# Mutating an antibody Fv against a Pseudomonas LysR family regulator

The starting design was an antibody Fv modelled against a mostly helical surface of a LysR family transcriptional regulator from Pseudomonas. All structures and effects on binding described here were computed predictions, and none was measured.

Target sequence: MDVLQAMRVFSCVVQAGSLTSAAERLDTSTASVSRILSSLEAHLTTRLLNRTTRRIALTEAGMRYHRRCLLILELVETAETEVLQQRLEMPMLGQARQPPVHFGHKVHF

Starting design: VH: QVQLQQSGAELVKPGASVKLSCKASGYTSTDDYVYWVKQRPGQGLEWIGEILISIGYTNFNEKFKSKATLTVDKSSSTAYMQLSSLTSEDSAVYYCTRGFTFKYWGQGTLVTVSA VL: DIQMTQSPASLSVSVGETVTITCRASENNNPPLAWYQQKQGKSPQLLVYANVVLADGVPSRFSGSGSGTQYSLKINSLQSEDFGSYYCQHGYGTTYTFGGGTKLEIK

Modelled complex:
Amino acid sequence: MDVLQAMRVFSCVVQAGSLTSAAERLDTSTASVSRILSSLEAHLTTRLLNRTTRRIALTEAGMRYHRRCLLILELVETAETEVLQQRLEMPMLGQARQPPVHFGHKVHF
Amino acid sequence: QVQLQQSGAELVKPGASVKLSCKASGYTSTDDYVYWVKQRPGQGLEWIGEILISIGYTNFNEKFKSKATLTVDKSSSTAYMQLSSLTSEDSAVYYCTRGFTFKYWGQGTLVTVSA
Amino acid sequence: DIQMTQSPASLSVSVGETVTITCRASENNNPPLAWYQQKQGKSPQLLVYANVVLADGVPSRFSGSGSGTQYSLKINSLQSEDFGSYYCQHGYGTTYTFGGGTKLEIK
Repeated sequence: MDVLQAMRVFSCVVQAGSLTSAAERLDTSTASVSRILSSLEAHLTTRLLNRTTRRIALTEAGMRYHRRCLLILELVETAETEVLQQRLEMPMLGQARQPPVHFGHKVHF
Repeated sequence: QVQLQQSGAELVKPGASVKLSCKASGYTSTDDYVYWVKQRPGQGLEWIGEILISIGYTNFNEKFKSKATLTVDKSSSTAYMQLSSLTSEDSAVYYCTRGFTFKYWGQGTLVTVSA
Repeated sequence: DIQMTQSPASLSVSVGETVTITCRASENNNPPLAWYQQKQGKSPQLLVYANVVLADGVPSRFSGSGSGTQYSLKINSLQSEDFGSYYCQHGYGTTYTFGGGTKLEIK
């Protein structure tokens, strides 16, 4: 399980207010979003969300975890930006502009 | 450019209520929390509470749980705080903030409670 | 809830000096700590978050440090625009707590 991706999915659900809206923003299925959330809760051995029909509510643990996810995701972005900015400031002889660097394995929803 | 515009100063009598507003512009949030902070004249900062706009979740400093009520109007990007049963201890500047690190601050609203 | 003890309460210094402000947490829950600057008559502004990360546009003469229960904000080569009040803040559990503040005055 990719915990960082699970944090992104969880944060998107909280901000979007529903699994359906989050799935739309993430360009994936509601079933996939639900599976990732269940895996994250199993990994943490605690419930982050209480889901009723079409509504979600944060548990206390969910609220604490969401606050921390926002900080962690910001720090990841900062680290990636710093690396990219340093590359652009160094001469790169014989190279055209490159796409963003990413790791070599896929995250499956 | 994110801007938080708060409502104007309030002069109110003890026992009354006041409703303060905080309107955001230029903000498309990955973080939908609005936070509220109190500062009495010449004193420090005190967190009042927060509201998560998307689902209406509220969370309060226990000191303010019976004093403050938080609401939001998503369509106008405006958050509200109502302060009830005002006393002289409630005379302060009240700030709204957004961003999980309290990155964006409104200009503050002065509330003066005077007989 | 975690209490934040900030010191000193006030400090009188000259331009060009180096200043250190400290915050102590009542519990070692290793909370992320932020620092804010508030100039007279203005709203607070974020300086540092996550103990050490400078917010955008903050001069490099500012630096944050610490973990656990001890945290510091350092200002090297103080400038005239640095005078004002400084607050630490953390969020742990479901609450946010500010330190009592440090008023930085020109000598």

Residues are numbered sequentially along each chain, and those of the antibody are marked heavy or light.

Target Arg67 lay at the centre of the interface, forming a salt bridge with heavy Glu50 and hydrogen bonds with light Tyr96 and the backbone of light Gly93 and Thr94. On one side, heavy CDR-H1 and CDR-H2 met target Val14, Gln15, Gly17, Met63 and His66. On the other, heavy Phe100 and light Pro32, Tyr49 and Ala50 covered the target helix from Arg68 to Leu75. This design served as the first baseline, to be replaced whenever a variant was predicted to be better.

## Design 1: heavy Asp32→Asn, heavy Phe100→Thr, light Tyr96→Trp

The predicted interface for these mutations was about equal in quality to that of the baseline, which was retained. Heavy Asn32 only grazed target Gln15, as the aspartate had. Heavy Thr100 still lay against target Leu70 and Leu71 but fell short of Glu74. Light Trp96 packed against target Arg67 without the tyrosine's hydrogen bond, suggesting that this bond was dispensable.

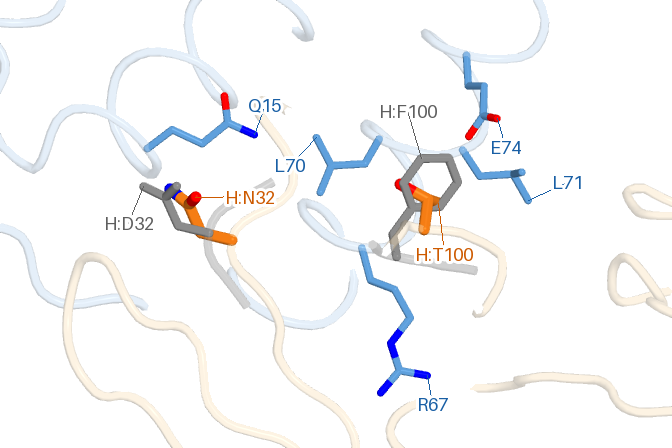
Heavy Phe100→Thr and Asp32→Asn, with old side chains gray, new ones orange, and target Gln15, Arg67, Leu70, Leu71 and Glu74 blue. In every panel, a dashed line is a polar contact in that particular model; only those that persist from model to model count as bonds in the text.

## Design 2: heavy Tyr33→His, light Gly91→Lys

Carrying this pair, the binder formed a far weaker predicted interaction than the baseline. Heavy Tyr33 had packed against and hydrogen-bonded to target His66, while light Gly91 had brushed target Arg68. The variant could not be placed reliably, so lost His66 contacts or repulsion between lysine and arginine were only possible causes.

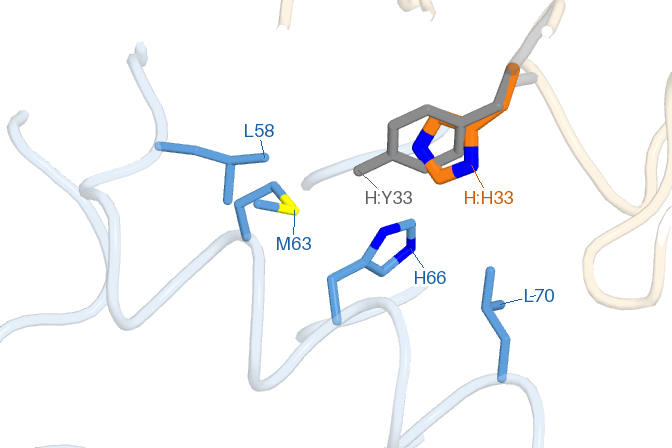
Heavy Tyr33→His, laid onto the baseline pose, near target Leu58, Met63, His66 and Leu70.

## Design 3: heavy Ser54→Leu, light Tyr96→Leu

Predicted binding with the two leucines worsened. Heavy Ser54 had hydrogen-bonded to the backbone of target Val14, and light Tyr96 to target Arg67. A leucine side chain can make neither bond, but no dependable pose emerged to show which change mattered.

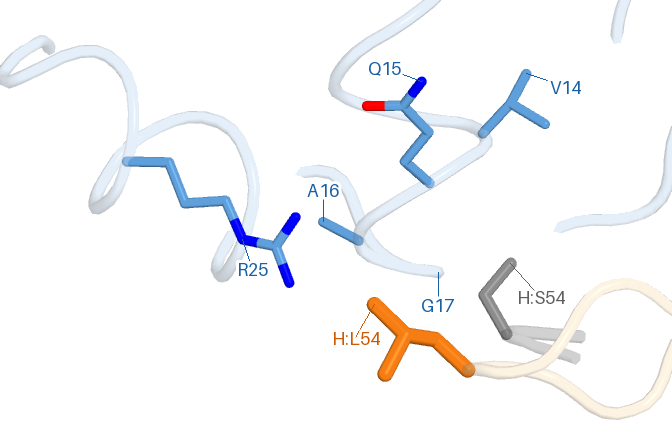
Heavy Ser54→Leu near target Val14, Gln15, Ala16, Gly17 and Arg25.

## Design 4: heavy Asp32→Pro, light Pro31→Tyr, light Thr94→Leu

The computed interface for this set was better than the baseline's, and all three mutations were carried forward. Heavy Pro32 rested against target Gln15 and His66, where aspartate had merely grazed Gln15. Light Tyr31 reached target Arg68, which light Pro32 released. Light Leu94 packed against target Met63 and Arg64, although the threonine's Glu60 contact and backbone bond to Arg67 were absent in this model.

Light Tyr49 also traded packing against target Leu71 for a hydrogen bond to Thr78. Added nonpolar contact plausibly explained the gain, but no single mutation could be credited.

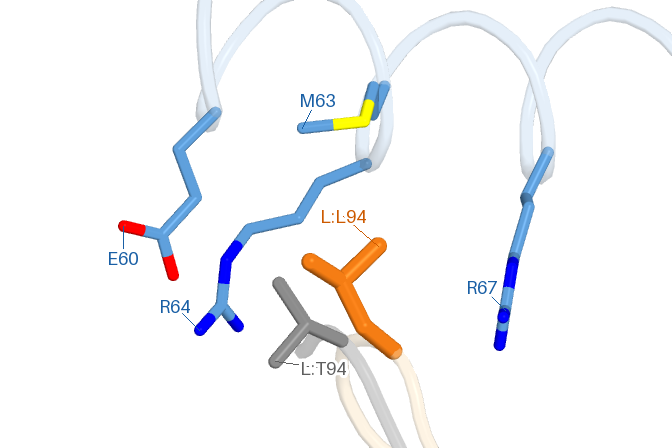
Light Thr94→Leu beside target Glu60, Met63, Arg64 and Arg67.

## Design 5: heavy Gly56→Asp, light Gly91→Ser

With both glycines replaced, the binder formed a stronger modelled interaction and became the new baseline. Neither glycine had made steady contact in the previous baseline. Light Ser91 still made none, and heavy Asp56 only brushed target Arg55. Attraction between those opposite charges may have helped, but the contacts did not clearly explain the result.

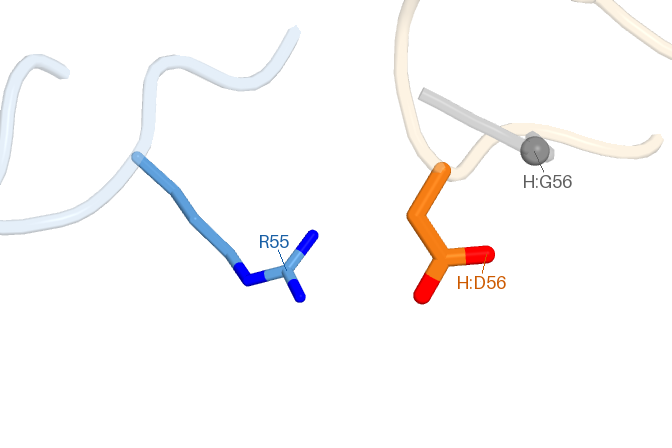
Heavy Gly56→Asp near target Arg55.

## Design 6: heavy Ile55→Tyr, light Leu94→Gln

Predicted binding with these mutations worsened sharply. Heavy Ile55 had fitted against target Val14, Gly17 and Ile56, whereas tyrosine kept only Ile56. Light Gln94 lost the packing against target Met63 and Arg64, and the backbone bond to Arg67, that leucine made in this baseline. Heavy-chain contacts with target Gln15 and Leu70 also disappeared. One or both sites may have preferred a branched aliphatic side chain.

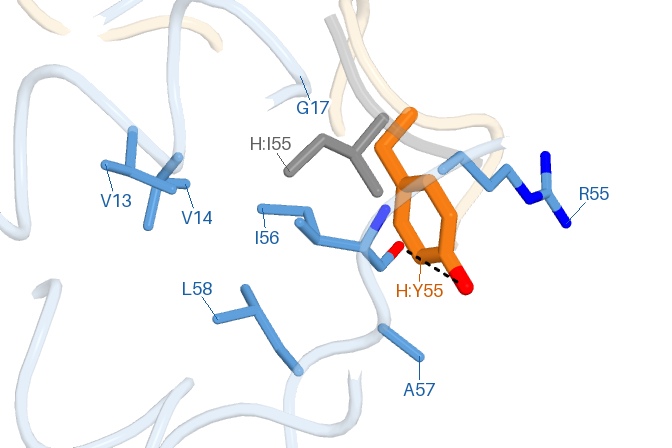
Heavy Ile55→Tyr among target Val14, Gly17, Ile56 and Leu58.

## Design 7: heavy Leu52→Tyr, heavy Phe100→Ile, light Asn29→Lys

The predicted interface for this combination was far worse than that of the baseline. Heavy Tyr52 kept the leucine's contact with target Val14 and added hydrogen bonds to the Val14 and Gln15 backbone, but heavy Ser54 lost its packing against Gln15, perhaps through crowding. Heavy Ile100 held target Leu70 while exchanging Leu71 and Glu74 for Arg67. Light Lys29 lost the asparagine's faint contact with target Arg68. Extra hydrogen bonds thus did not guarantee a better design.

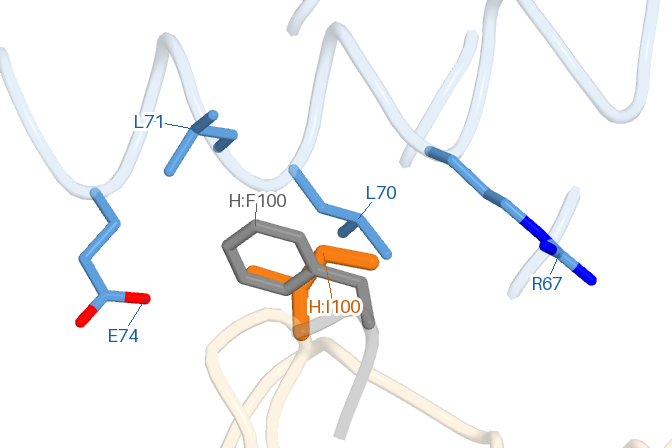
Heavy Phe100→Ile facing target Arg67, Leu70, Leu71 and Glu74.

## Design 8: light Leu94→Asp, light Tyr96→Ala

Carrying these CDR-L3 mutations, the binder formed a weaker computed interaction than the baseline. Light Asp94 made a salt bridge with target Arg64 but surrendered the leucine's broad packing, and light Ala96 no longer reached target Arg67. The ion pair apparently could not repay the lost contact.

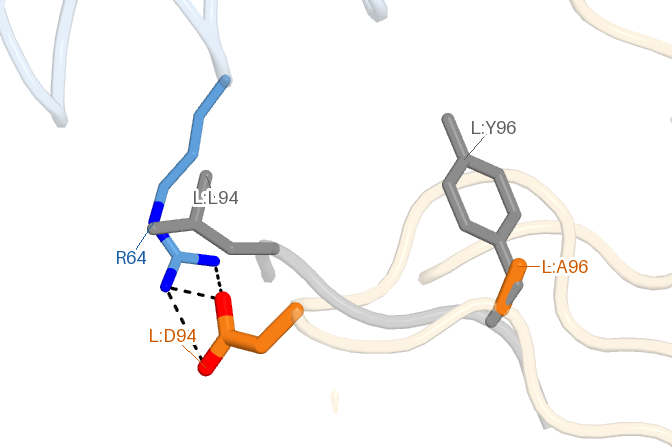
Light Leu94→Asp and Tyr96→Ala with target Arg64, the baseline laid onto the new pose.

## Design 9: heavy Tyr57→Gln, heavy Phe100→Ile

Predicted binding with this pair improved, and both mutations entered the baseline. Heavy Tyr57 had leaned on target Met63, whereas glutamine packed against Leu58 and hydrogen-bonded to its backbone. A flexible amide is well suited to the exposed backbone of a strand.

Heavy Ile100 again traded target Leu71 and Glu74 for Arg67. Light Tyr49 gained target Leu75, and light Tyr96 lost its hydrogen bond to Arg67. Since Design 7 had also carried this isoleucine, its decline more probably involved its other mutations.

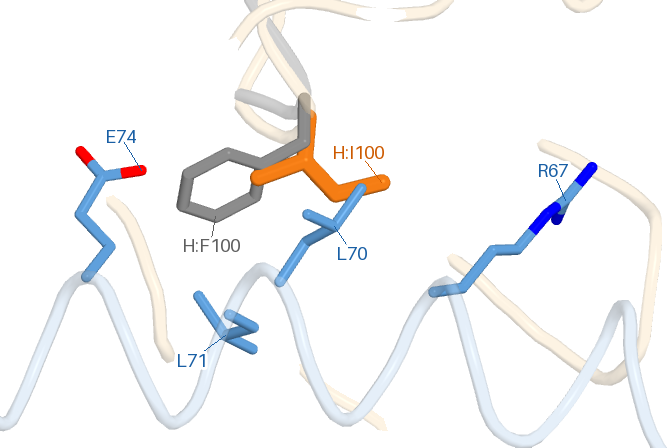
Heavy Phe100→Ile beside target Arg67, Leu70, Leu71 and Glu74.

## Design 10: heavy Pro32→Phe, heavy Asn59→Asp

The modelled interface for these mutations was worse than the baseline's. Heavy Phe32 kept target Gln15 but exchanged His66 for Leu70. Heavy Asp59 turned a faint contact with target Arg67 into a salt bridge, and light Tyr96 regained its hydrogen bond there. Losing the proline's fit, or adding an acid near heavy Glu50, may have outweighed those gains.

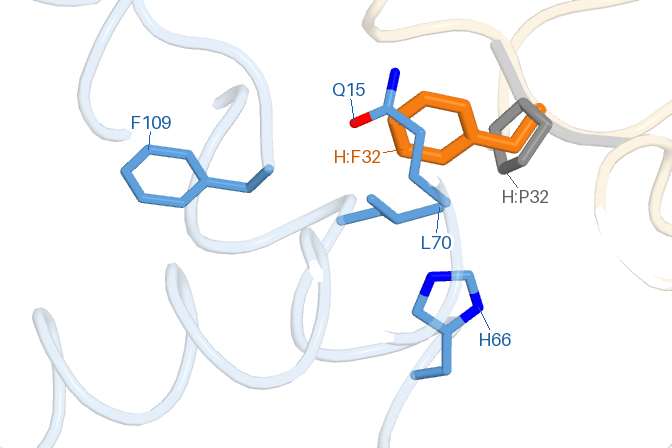
Heavy Pro32→Phe near target Gln15, His66, Leu70 and Phe109.

## Design 11: light Pro32→Val, light Ser91→Val

Carrying the two valines, the binder formed a predicted interaction that roughly matched the baseline's, and neither was kept. Light Val32 covered target Leu71 as proline had, consistent with one small nonpolar residue standing in for another. Light Val91 gave up only a marginal contact with target Arg67.

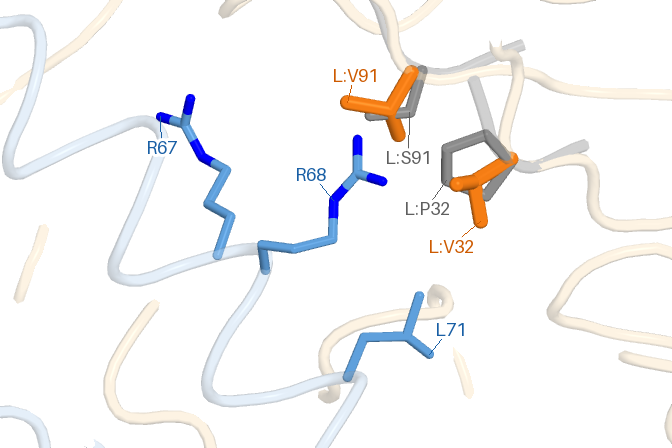
Light Pro32→Val and Ser91→Val near target Arg67, Arg68 and Leu71.

## Design 12: heavy Thr30→Asp, light Tyr49→Arg, light Leu94→Pro

Computed binding with this set worsened. Light Arg49 formed a salt bridge with target Glu74 and kept the bond to Thr78, but abandoned Leu71 and Leu75. Light Pro94 retained only target Arg64 and lost the backbone bond to Arg67, while heavy Asp30 remained peripheral. As in Design 8, a salt bridge seemed a poor exchange for nonpolar packing.

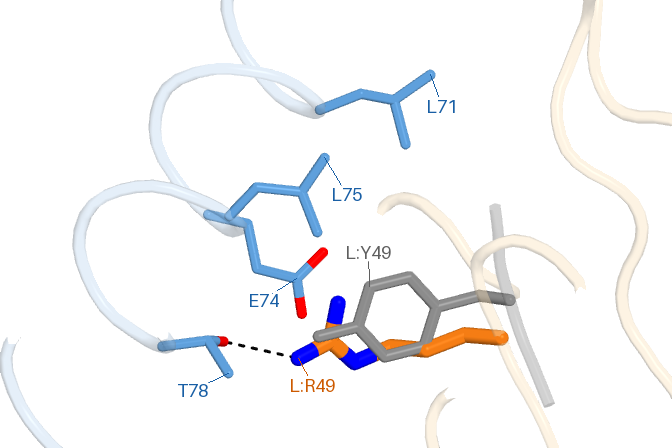
Light Tyr49→Arg beside target Leu71, Glu74, Leu75 and Thr78.

## Design 13: heavy Ser29→Leu, heavy Asn59→Gln, light Leu94→Ile

The predicted interface for these mutations was about as good as that of the baseline, which stood. Light Ile94 preserved the leucine's contacts except target Glu60. Heavy Leu29 gained a backbone hydrogen bond to target Gln15, and heavy Gln59 only skimmed the surface. Perhaps offsetting the gain, heavy Ser54 lost its packing against Gln15 and light Gly93 its bond to target Arg67.

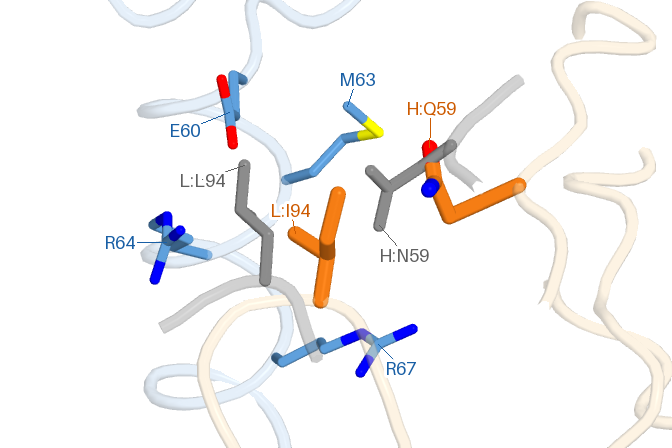
Light Leu94→Ile and heavy Asn59→Gln near target Glu60, Met63, Arg64 and Arg67.

## Design 14: heavy Ile100→Arg, light Tyr31→Gly, light Tyr49→Arg

With these mutations, the binder formed a far weaker modelled interaction than the baseline. Both arginines made salt bridges with target Glu74, but the packing those positions had supplied against Arg67, Leu71 and Leu75 was lost. Light Gly31 scarcely reached target Arg68. Reduced packing, and two positive charges competing for one glutamate, were plausible causes.

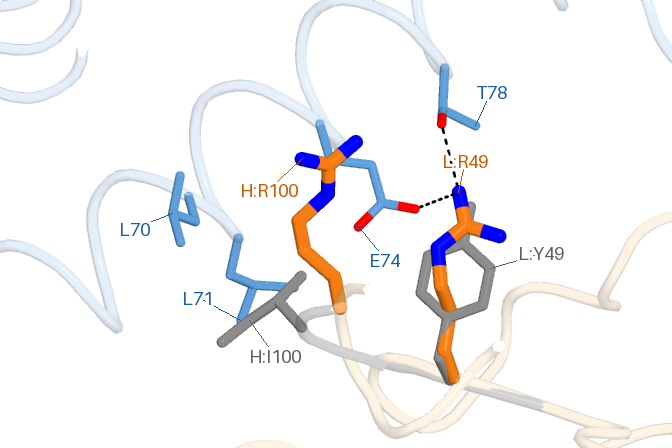
Heavy Ile100→Arg and light Tyr49→Arg near target Leu70, Leu71, Glu74 and Thr78, the baseline laid onto the new pose.

## Design 15: heavy Leu52→Gln, light Gly93→Ala, light Thr95→Ile

Predicted binding with this combination worsened greatly, and the antibody sat differently. Heavy Gln52 left target Val14 and Leu58 and only grazed Arg25. Light Ala93 lost the backbone bond to target Arg67 and lay near Gln15 to Gly17, while light Ile95 made no steady contact. The changed pose obscured which mutation was responsible.

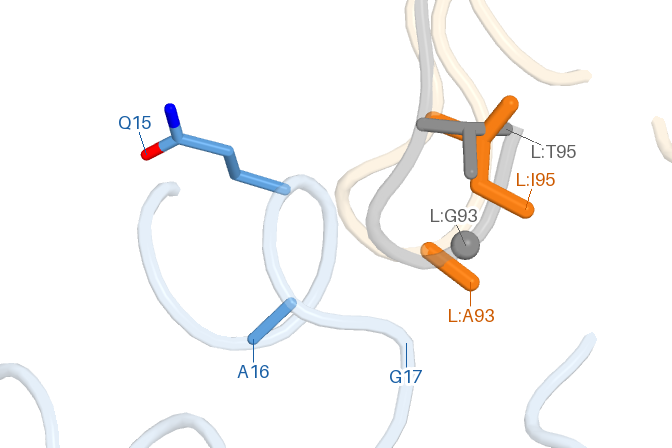
Light Gly93→Ala and Thr95→Ile with target Gln15, Ala16 and Gly17, the baseline laid onto the new pose.

## Design 16: heavy Ser54→Arg, heavy Ile100→Arg, heavy Thr101→Leu

The computed interface for this set was far worse than the baseline's. Heavy Ser54 had sat against target Val14 and Gln15, heavy Ile100 against Arg67 and Leu70, and heavy Thr101 at the fringe. Long cationic side chains may have fitted poorly on this arginine-rich surface, but no trustworthy pose was available to confirm it.

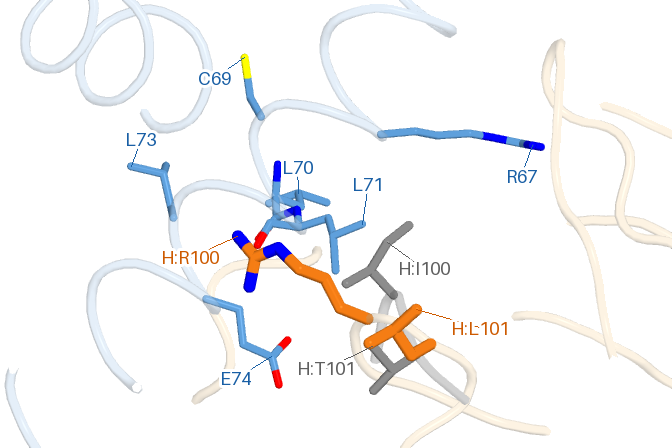
Heavy Ile100→Arg and Thr101→Leu, laid onto the baseline pose, near target Arg67, Leu70, Leu71 and Glu74.

## Design 17: heavy Leu52→Phe, light Tyr96→Val

Carrying this pair, the binder formed a much weaker predicted interaction than the baseline. Heavy Phe52 kept target Leu58 but shifted from Val14 to Met63, and light Val96 hardly reached target Arg67. Together with earlier designs, this suggested a close fit for leucine at heavy 52 and a need for an aromatic ring at light 96.

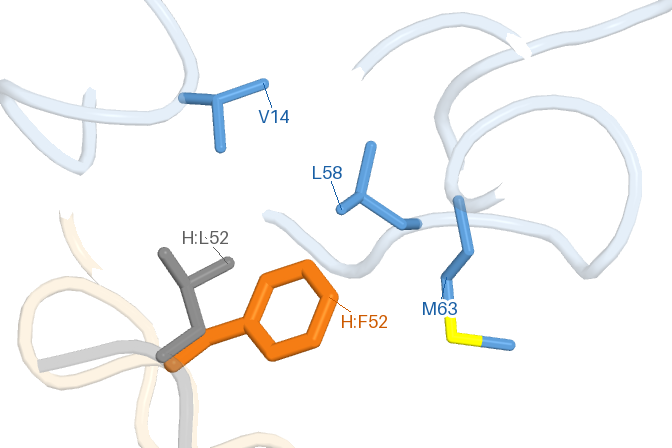
Heavy Leu52→Phe among target Val14, Leu58 and Met63.

## Design 18: heavy Gln57→Ala, light Tyr31→Gly

Modelled binding with these truncations worsened. Heavy Ala57 lost both the hydrogen bond and the packing at target Leu58, while light Gly31 retained only a trace of the contact with target Arg68. At least one of the two removed side chains therefore appeared to be useful.

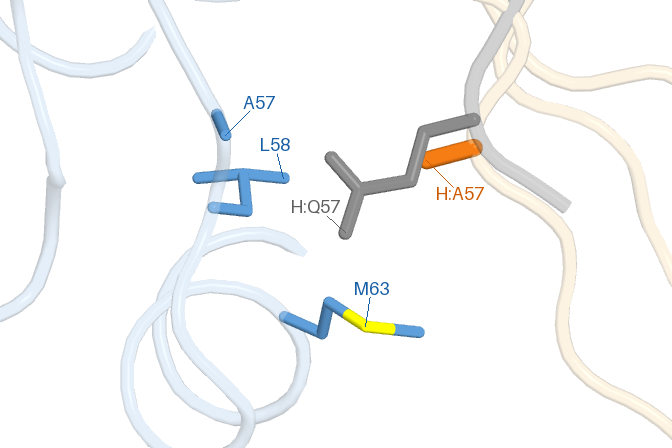
Heavy Gln57→Ala near target Ala57, Leu58 and Met63.

## The final design and what the predictions favored

Design 9 was the best overall, with a confidently modelled interface and far better predicted binding than the start. It carried heavy Asp32→Pro, Gly56→Asp, Tyr57→Gln and Phe100→Ile, together with light Pro31→Tyr, Gly91→Ser and Thr94→Leu.

Final design: VH: QVQLQQSGAELVKPGASVKLSCKASGYTSTDPYVYWVKQRPGQGLEWIGEILISIDQTNFNEKFKSKATLTVDKSSSTAYMQLSSLTSEDSAVYYCTRGITFKYWGQGTLVTVSA VL: DIQMTQSPASLSVSVGETVTITCRASENNNYPLAWYQQKQGKSPQLLVYANVVLADGVPSRFSGSGSGTQYSLKINSLQSEDFGSYYCQHSYGLTYTFGGGTKLEIK

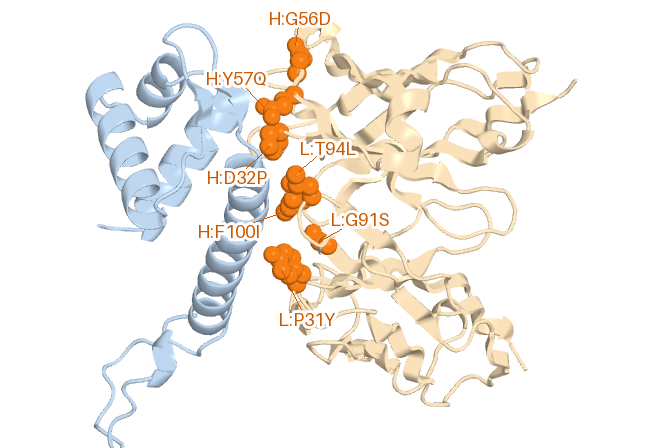
The final complex, with the target pale blue, the binder pale orange and side chains that differ from the start as orange spheres.

Because mutations always came in groups, preferences at single positions remained inferences. Around target Arg67, the predictions favored keeping the heavy Glu50 salt bridge, glycine at light 93 and an aromatic residue at light 96. Along the same helix, they favored leucine or isoleucine at light 94 for target Met63 and Arg64, heavy Pro32 and Tyr33 for His66, and an uncharged residue such as isoleucine at heavy 100 for Leu70. Tyrosine suited light 31, against target Arg68, and light 49, against Leu71, Leu75 and Thr78.

Near target Val14 and the Ile56 to Leu58 strand, the favored arrangement paired aliphatic heavy Leu52 and Ile55 with heavy Ser54 and Gln57, which hydrogen-bonded to the target backbone. The predictions disfavored designs with bulkier residues at heavy 52, 54 or 55, arginine at heavy 100 or light 49, or a new salt bridge gained at the expense of existing packing.